Target: a bacterial B box-type domain-containing protein, or one domain of it: MITVTKGRSCEICGKNAAVVICNGCGKALCRECRVFDIWGSGCGHGLPVVFCRKCDADPQINFWKVPE

Starting antibody Fv, numbered sequentially along each chain: VH: QVQLVESGGGVVRPGRSLRLSCAASGFTSISYYMNWVRQAPGKGLEWVAYINTLRNVLYYRDSVKGRFTISRDDSKNTLYLQMNSLRTEDTAVYYCARSLLEDDEYDDEITVRIVWGLGTTVTVSS VL: DIVMTQSPLSLSVTPGEPASISCRSSQSLLWSDGVNWLDWYLQKPGHSPQLLIYLASNRDSGVPDRFSGSGSGTEYTLKISRVEAEDVGVYYCMQGKQDPPTFGQGTKLEIK

Modelled complex:
Amino acid sequence: MITVTKGRSCEICGKNAAVVICNGCGKALCRECRVFDIWGSGCGHGLPVVFCRKCDADPQINFWKVPE
Amino acid sequence: QVQLVESGGGVVRPGRSLRLSCAASGFTSISYYMNWVRQAPGKGLEWVAYINTLRNVLYYRDSVKGRFTISRDDSKNTLYLQMNSLRTEDTAVYYCARSLLEDDEYDDEITVRIVWGLGTTVTVSS
Amino acid sequence: DIVMTQSPLSLSVTPGEPASISCRSSQSLLWSDGVNWLDWYLQKPGHSPQLLIYLASNRDSGVPDRFSGSGSGTEYTLKISRVEAEDVGVYYCMQGKQDPPTFGQGTKLEIK
């Protein structure tokens, strides 16, 4: 589940207002530093998730990034 | 509101080709999955192929792999299905479907919405 | 592929009475994240499919609260507390846990 935030600076770049919380590390992310993904297959609803780039790239955090 | 309209269906003989299009309108949201799903006459739903735009991955059901090609043109907000070497068992209504991530800036909500097209009919017969 | 099996395949219901549709998967749809990857669709006569229930138990926006989903693992149920004429159509369960996504055979609901 994606948590929306307001009134915080991005904890990745420090330049922009944060809009979401990383589902991996819990850092506040701006629109430029957030990476969306959707867990689940094809035409289903899926589960939307959001990560910083580091968490998105880590298959132990973003389980759907690497096939099992 | 987002609307999906398929086109390019028709009646063809086995071994021939068709190209289906799915144009989106009213669209301001990010599409994560772009799918083709088909339904043979009197039968259930059968997934055909998808594009995952976040991972840049294409996936096909085994029975169409090598014959069908899914693609998109972002400038036209259009999804395609190139269907080669058509067989009678490919006869179906073909739907496109999209998973949309909607970021409502006014109320700061992020939601998922599934939108289906109206379908286009493909008939493959001798 | 994960095989989705629905029962019954056909259901005839008196208006105002409840209905229940079952869906069984050949593998558990409960993933390590605690989520059950099962959606329910309704296809009304002459229309494209529409999402009713996602991730086993969540109603999609605009879906009446007489629809409810339950289940975990390999067994899932869609319930309609009071069937109305507009509920006529074919109900499909669908798994989104692994590729390829797969649907059940459908359950046709009719009014007596």
């Amino acid at each position: 589940m994606i948590t929306v935030t307001k009134g915080r600076s991005c904890e990745i770049c420090g330049k922009n207002a944060a809009v979401v919380i990383c589902n991996g590390c819990g850092k506040a992310l701006c629109r430029e530093c957030r990476v969306f993904d959707i867990w689940g297959s094809g035409c289903g609803h899926g589960l939307p998730v959001v990560f910083c780039r580091k968490c998105d790239a880590d298959p132990q955090i973003n389980f759907w990034k690497v096939p099992e | 509101q987002v609307q999906l309209v398929e086109s390019g269906g028709g009646v063809v003989r086995p071994g021939r080709s068709l190209r289906l299009s799915c144009a989106a309108s009213g669209f301001t949201s990010i599409s994560y999955y772009m799918n083709w799903v088909r339904q043979a006459p009197g039968k259930g739903l059968e997934w055909v192929a998808y594009i995952n735009t976040l991972r840049n991955v294409l996936y096909y059901r085994d029975s169409v792999k090598g014959r069908f090609t899914i693609s998109r043109d972002d400038s036209k907000n259009t999804l395609y299905l190139q269907m080669n070497s058509l067989r009678t068992e490919d006869t179906a209504v073909y739907y496109c479907a999209r998973s949309l991530l909607e970021d409502d800036e006014y109320d700061d909500e992020i939601t998922v919405r599934i939108v289906w097209g109206l379908g286009t009919t493909v008939t493959v017969s001798s | 592929d994960i095989v989705m099996t629905q029962s019954p395949l056909s259901l005839s219901v008196t208006p105002g009475e409840p209905a229940s549709i079952s869906c069984r998967s050949s593998q558990s749809l409960l993933w390590s994240d605690g989520v059950n990857w099962l959606d329910w669709y309704l296809q009304k006569p002459g229309h494209s499919p529409q999402l009713l229930i996602y991730l086993a138990s969540n109603r999609d926006s605009g879906v009446p609260d007489r629809f409810s989903g339950s289940g975990s693992g390999t067994e899932y149920t869609l319930k309609i507390s009071r069937v109305e004429a507009e509920d006529v159509g074919v109900y499909y369960c669908m798994q989104g846990k692994q590729d390829p996504p797969t649907f059940g055979q459908g359950t046709k609901l009719e009014i007596k």

All structures and outcomes were computed predictions, with nothing measured in a laboratory.

## Round 1

VL p.Asp33Phe/p.Gln98Tyr/p.Pro101Phe altered CDR-L1 and CDR-L3, where the original residues respectively touched target Trp39, grazed Ser41 and rested on Cys43. Relative to the starting template, the mutations made the Fv a poorer predicted binder. VL Phe33 added target Phe63 and VL Phe101 spread over target Ser41–Cys43, but VL Gly96 lost its backbone hydrogen bond to target Ser41. The ring at VL 101 may have crowded this target loop.

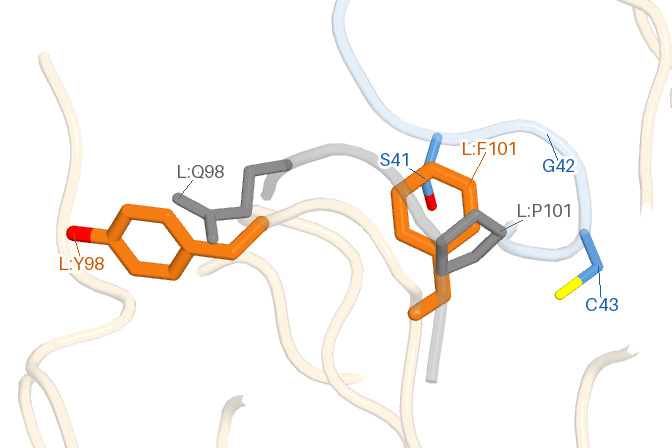
VL p.Pro101Phe/p.Gln98Tyr beside target Ser41–Cys43, with old side chains gray, new ones orange and target residues blue. Throughout, dashed lines are the polar contacts of just the one model drawn; some don't hold up in repeat predictions, and the text doesn't count them.

## Round 2

VH p.Tyr32Glu/p.Leu54Tyr/p.Ile114Asn replaced one residue in each heavy-chain CDR, previously against target Ile38, Asp37 and His45, respectively. The prediction showed essentially no change from the template, which was kept. VH Glu32 lost contact, while VH Tyr54 hydrogen-bonded to target Asp56 and VH Asn114 to the target Cys43 backbone. New polar bonds may have offset lost packing.

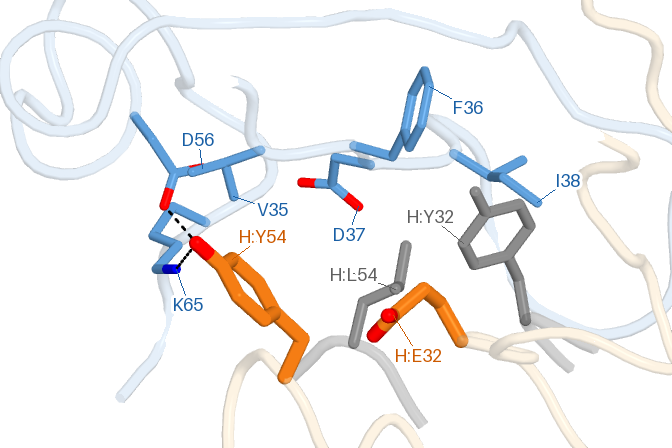
VH p.Leu54Tyr/p.Tyr32Glu near target Val35, Asp37, Ile38 and Asp56.

## Round 3

VH p.Asn35Tyr (CDR-H1) and VL p.Asp39Asn/p.Gly96Leu (CDR-L1, CDR-L3) replaced residues hydrogen-bonded to the target backbone at Cys43, His45 and Ser41. The modelled interaction was largely unaffected, and the template stayed. VH Tyr35 bonded to target Gly44 instead, and VL Leu96 added packing on target Ser41, perhaps compensating for the bond that VL Asn39 gave up.

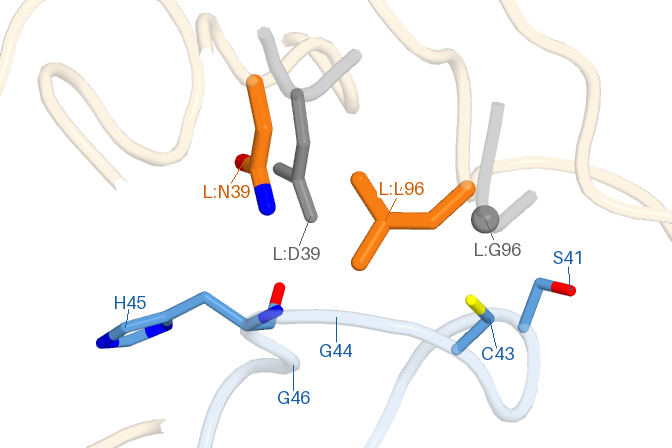
VL p.Gly96Leu/p.Asp39Asn around target Ser41, Gly44 and His45.

## Round 4

VH p.Arg55Tyr/p.Val112Ile came with VL p.Pro101Asn. VH Arg55 (CDR-H2) had formed a salt bridge with target Asp37, VH Val112 (CDR-H3) had met target Ile38, His45 and Pro48, and VL Pro101 had touched target Cys43. The resulting Fv was predicted to bind more tightly and became the template.

VH Tyr55 hydrogen-bonded to target Asp37 and lay against Lys65 and Val66, while VH Ile112 kept the same partners. VL Asn101 bonded to the backbone of target Ser41 and Cys43, using an amide that proline lacks. No mutation could be credited alone.

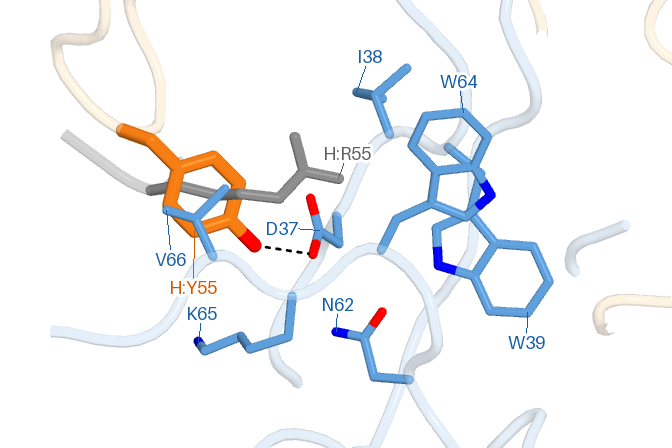
VH p.Arg55Tyr among target Asp37, Trp64, Lys65 and Val66.

## Round 5

VH p.Tyr32Phe/p.Ile114Val changed residues lying on target Ile38 and His45, and VL p.Asn101Pro removed the amide bonded to target Ser41 and Cys43. In the prediction, the set seemed to leave complex formation unaffected, and it was not retained. Both VH residues kept their partners, and VL Pro101 touched target Gly42. The amide's bonds were apparently dispensable here.

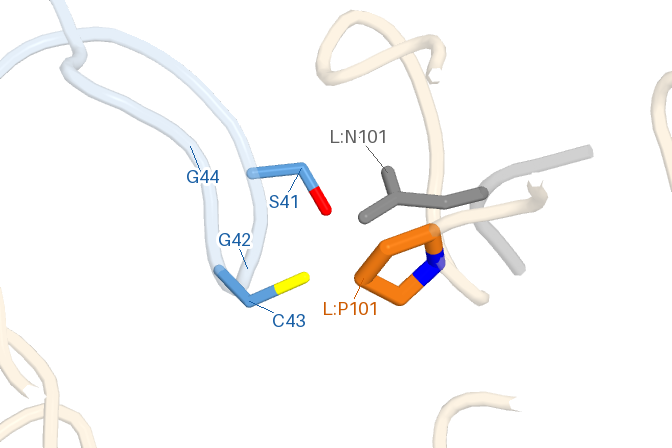
VL p.Asn101Pro beside target Ser41–Gly44.

## Round 6

VH p.Ile112Val/p.Ile114Val shortened two CDR-H3 residues on target His45, and VL p.Asp33Asn neutralized one touching target Trp39, Phe63 and Trp64. These mutations made the Fv a better predicted binder and were carried forward. Both valines stayed on target His45. VL Asn33 kept only marginal contact, while VL Trp31 gained target Trp39 and Phe63. This aromatic packing may have helped, although no mutation was isolated.

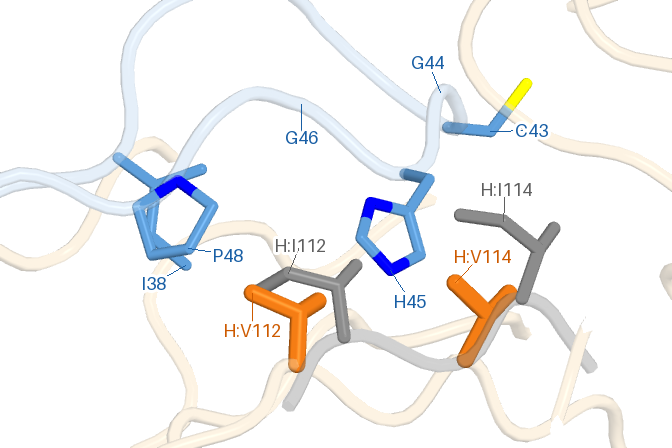
VH p.Ile112Val/p.Ile114Val near target Ile38, His45 and Pro48.

## Round 7

VL p.Val35Trp/p.Tyr54Leu/p.Leu55Phe spanned CDR-L1, the framework and CDR-L2. The old residues had respectively grazed target Leu47, covered His45, and met Gly46 and Leu47. The computed result was a large regression from the template. VL Trp35 reached target Met1 and VL Phe55 reached target His45, but VL Leu54 scarcely met that histidine. Losing the tyrosine ring while adding bulk nearby probably spoiled the fit.

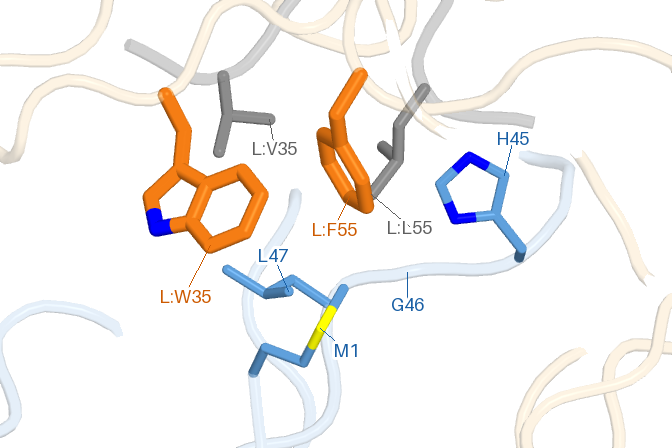
VL p.Leu55Phe/p.Val35Trp with target Met1, His45 and Leu47.

## Round 8

VH p.Met34Thr/p.Tyr55Arg/p.Glu105Pro was combined with VL p.Trp31Phe. VH Met34 (CDR-H1) had no stable contact, VH Tyr55 met target Asp37, Lys65 and Val66, and VH Glu105 (CDR-H3) paired with target Arg31. VL Trp31 (CDR-L1) lay on target Trp39, Phe63 and Trp64. The predicted interaction suffered greatly.

VH Arg55 paired with target Asp37, but VH Pro105 lost the salt bridge and VL Phe31 kept only target Phe63. Proline may also have distorted CDR-H3, and VH Thr34, still without target contact, may have loosened the domain's core.

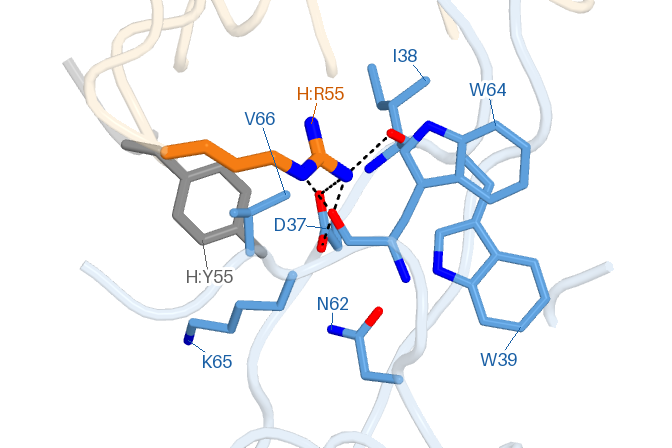
VH p.Tyr55Arg near target Asp37, Trp64 and Val66.

## Round 9

VH p.Tyr55Arg and VL p.Trp31Phe/p.Asn101Pro again replaced the residues on target Asp37 and the target's aromatic patch, now with the amide bonded to target Ser41 and Cys43. This Fv was predicted to bind about as tightly as the template, which remained. VH Arg55 formed a salt bridge with target Asp37, VL Phe31 met target Phe63 and Trp64, and VL Pro101 met target Cys43. This tolerance suggested that VH p.Met34Thr, VH p.Glu105Pro or both drove the preceding loss.

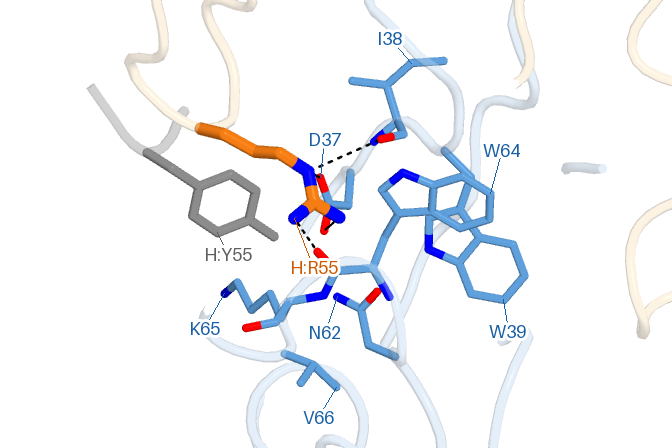
VH p.Tyr55Arg with target Asp37, Ile38, Trp64 and Lys65.

## Round 10

VH p.Tyr33Phe (CDR-H1) and VL p.Asp39Tyr/p.Tyr54Asp replaced, respectively, backbone-bonding partners of target Gly40 and His45 and a ring lying on His45. The set was predicted to strongly disfavor complex formation. VH Phe33 retained packing but lacked the bonding hydroxyl. VL Tyr39 bonded to target Gly46 and VL Asp54 to target His45. These bonds probably could not make up for the rearranged bulk around the histidine.

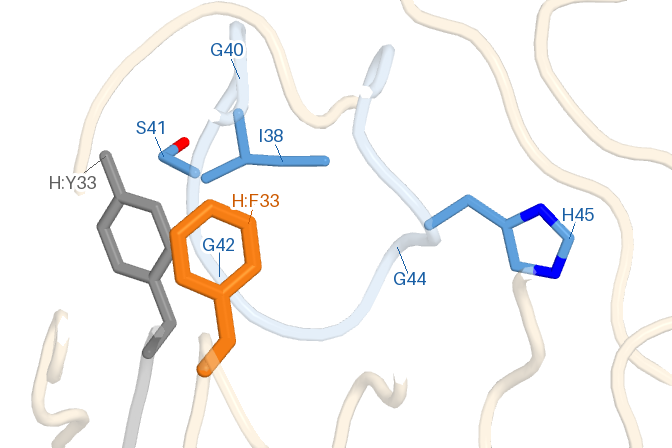
VH p.Tyr33Phe beside target Ile38 and Gly40–Gly42.

## Round 11

VH p.Asn52Arg/p.Leu54Arg/p.Val57Thr/p.Val114Ile mainly altered CDR-H2, where VH Asn52 had no stable partner, VH Leu54 touched target Asp37 and VH Val57 grazed target Val66. VH Val114 lay on target His45. The mutations made the Fv a far better predicted binder, and it became the template.

Both arginines formed salt bridges with target Asp37. VH Arg54 also paired with target Asp56, and VH Arg52 bonded to the target Trp64 backbone. VH Thr57 met target Pro67, and VH Ile114 stayed on target His45. Charge complementarity with the two aspartates was the likeliest explanation, although the arginines were not tested alone.

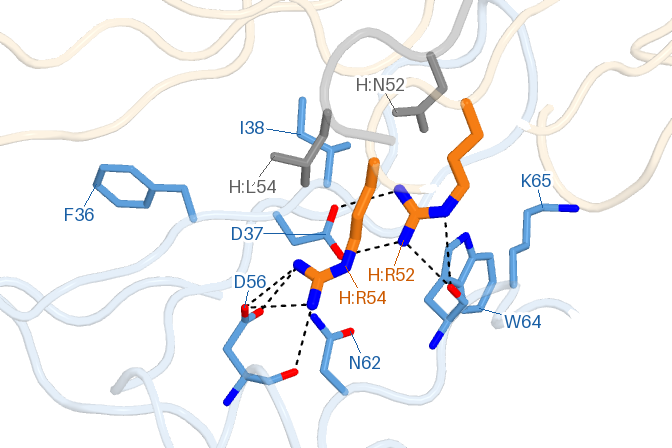
VH p.Leu54Arg/p.Asn52Arg near target Asp37, Asp56, Trp64 and Lys65.

## Round 12

VH p.Thr57Gln/p.Ile114Leu and VL p.Asp39Gly/p.Tyr54Thr replaced one partner of target Pro67 and three of His45. The prediction was a regression from the template. VH Gln57 kept its partner and VL Gly39 bonded to target His45 through its own backbone, but VH Leu114 shifted to target Cys43 and Gly44, and VL Thr54 hardly reached the histidine. Poorer enclosure of that residue was a plausible cause.

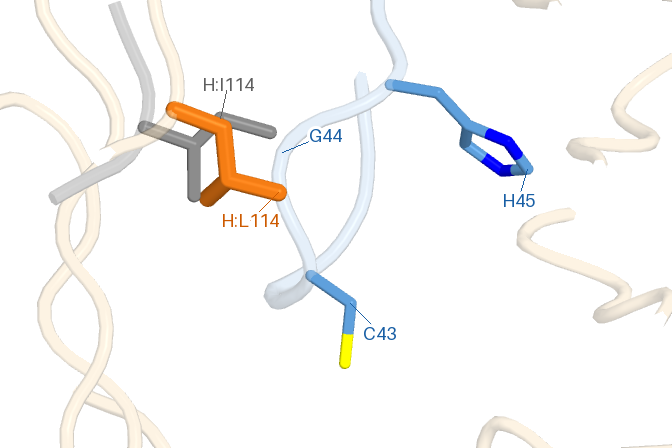
VH p.Ile114Leu beside target Cys43–His45.

## Round 13

VH p.Tyr32Leu/p.Glu105Arg/p.Ile110Val came with VL p.Val35Tyr. VH Tyr32 had covered target Phe36–Ile38; in CDR-H3, VH Glu105 now only grazed target Arg31 and VH Ile110 met target Ile2 and Phe36. VL Val35 touched target Leu47. The modelled interaction suffered. VH Val110 and VL Tyr35 kept their partners, but VH Leu32 reached only target Ile38. VH Arg105 made no stable contact, possibly being repelled by target Arg31.

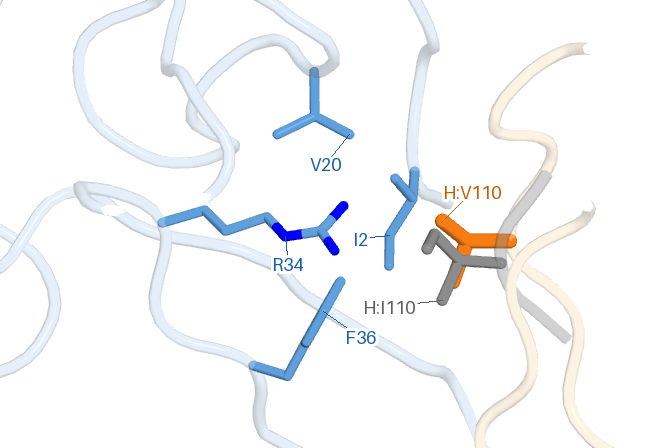
VH p.Ile110Val with target Ile2, Arg34 and Phe36.

## Round 14

VH p.Leu100Met (CDR-H3) and VL p.Trp37Ser/p.Asn101Met (CDR-L1, CDR-L3) replaced a leucine grazing target Ile38, a tryptophan spanning target Gly46, Leu47 and Trp64, and the amide at target Ser41 and Cys43. The resulting Fv was expected to bind more loosely than the template. VH Met100 remained peripheral, VL Met101 traded hydrogen bonds for packing, and VL Ser37 lost contact. Removal of the broad indole surface probably contributed.

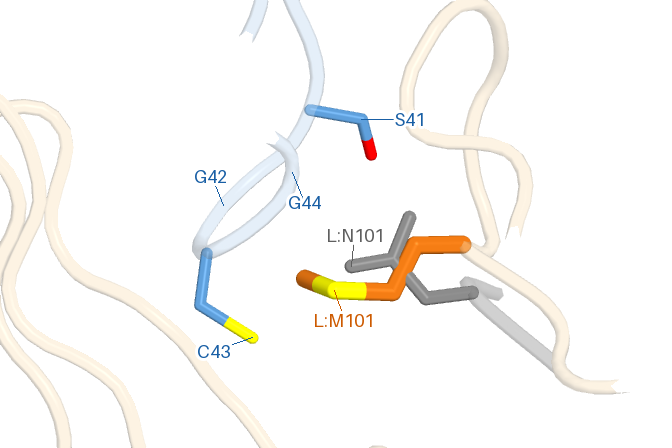
VL p.Asn101Met against target Ser41–Gly44.

## Round 15

VH p.Tyr32Asp/p.Ile110Thr changed two partners of target Phe36, and VL p.Trp31Phe/p.Trp37Phe two partners of target Trp64. In the model, the set seemed to disfavor complex formation. VH Thr110 kept its contacts and both phenylalanines still met target aromatics, but VH Asp32 lay close to target Asp37. Like-charge repulsion and smaller rings may both have been costly.

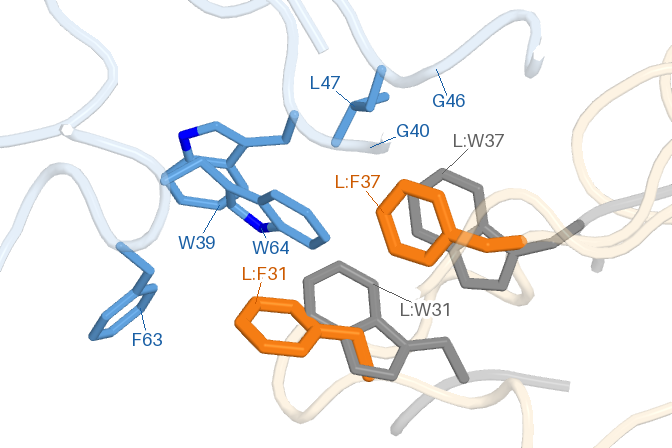
VL p.Trp37Phe/p.Trp31Phe among target Trp39, Leu47, Phe63 and Trp64.

## Round 16

VH p.Tyr55Thr/p.Tyr59Ser/p.Leu101Tyr/p.Val112Lys altered CDR-H2 and CDR-H3. The tyrosines had respectively covered target Lys65–Pro67 and grazed Lys65; VH Leu101 met target Phe36 and Ile38, and VH Val112 met target Ile38, His45 and Pro48. The mutations made the Fv a far poorer predicted binder.

VH Thr55 retained only target Pro67 and VH Ser59 lost contact, whereas VH Tyr101 and VH Lys112 added bonds to the target backbone. Placing a charge in a largely nonpolar site, together with the lost packing, may have outweighed those bonds.

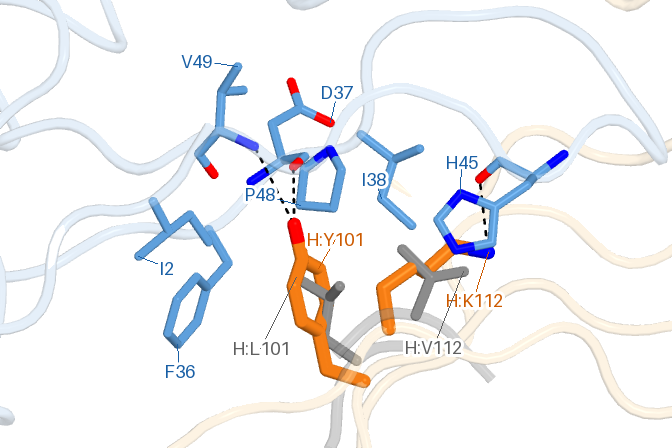
VH p.Leu101Tyr/p.Val112Lys near target Phe36, Ile38, His45 and Pro48.

## Round 17

VH p.Arg52Asp/p.Ser99Gln/p.Ile110Met replaced an arginine paired with target Asp37, a CDR-H3 serine grazing target Ile38, and the isoleucine on target Ile2 and Phe36. The computed outcome was a large regression from the template. VH Asp52 lost contact, VH Gln99 bonded to the backbone of target Gly44 and His45, and VH Met110 exchanged target Ile2 for Pro48. Charge reversal near target Asp37 was a likely cause, though it was not isolated.

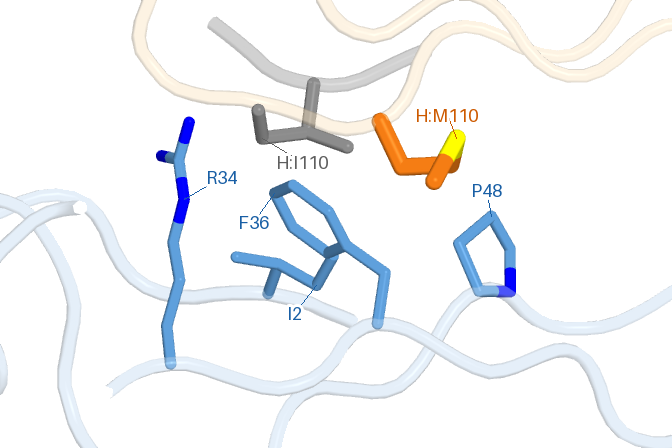
VH p.Ile110Met with target Ile2, Phe36 and Pro48.

## Final design and target preferences

The round 11 template was best overall and was predicted to bind far better than the start. Its net mutations were VH p.Asn52Arg/p.Leu54Arg/p.Arg55Tyr/p.Val57Thr and VL p.Asp33Asn/p.Pro101Asn.

Final sequence: VH: QVQLVESGGGVVRPGRSLRLSCAASGFTSISYYMNWVRQAPGKGLEWVAYIRTRYNTLYYRDSVKGRFTISRDDSKNTLYLQMNSLRTEDTAVYYCARSLLEDDEYDDEITVRIVWGLGTTVTVSS VL: DIVMTQSPLSLSVTPGEPASISCRSSQSLLWSNGVNWLDWYLQKPGHSPQLLIYLASNRDSGVPDRFSGSGSGTEYTLKISRVEAEDVGVYYCMQGKQDPNTFGQGTKLEIK

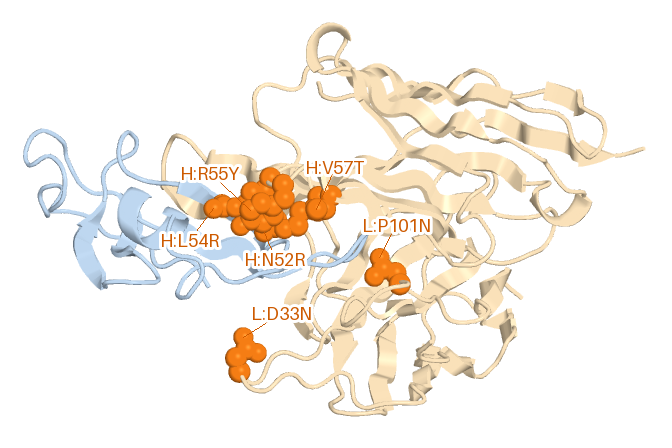
The final complex, with the target pale blue, the binder pale orange and side chains differing from the start as orange spheres.

Because mutations came in groups, preferences at single positions remained inferences. The predictions favored arginines at VH 52 and 54 facing target Asp37 and Asp56, and an acidic CDR-H3, including VH Asp103 and Asp108, facing target Arg31 and Arg34. They favored broad aromatics at VH 32 over target Phe36–Ile38 and at VL 31 and 37 around target Trp64, although VL Phe31 was tolerated in one combination. Aliphatic residues at VH 101, 110, 112 and 114 suited target Phe36, Ile38, His45 and Pro48, with VL Tyr54 also covering the histidine. The target's Gly40–His45 loop was held by hydrogen bonds from VH Tyr33, VH Asn35, VL Asp39, VL Tyr41 and VL Asn101, though proline also served at VL 101.

The predictions disfavored sets that put acids near target Asp37, lysine at VH 112 or bulky residues at VL 101, removed VL Tyr54 or VL Trp37, or replaced VH Met34 and VH Glu105 together.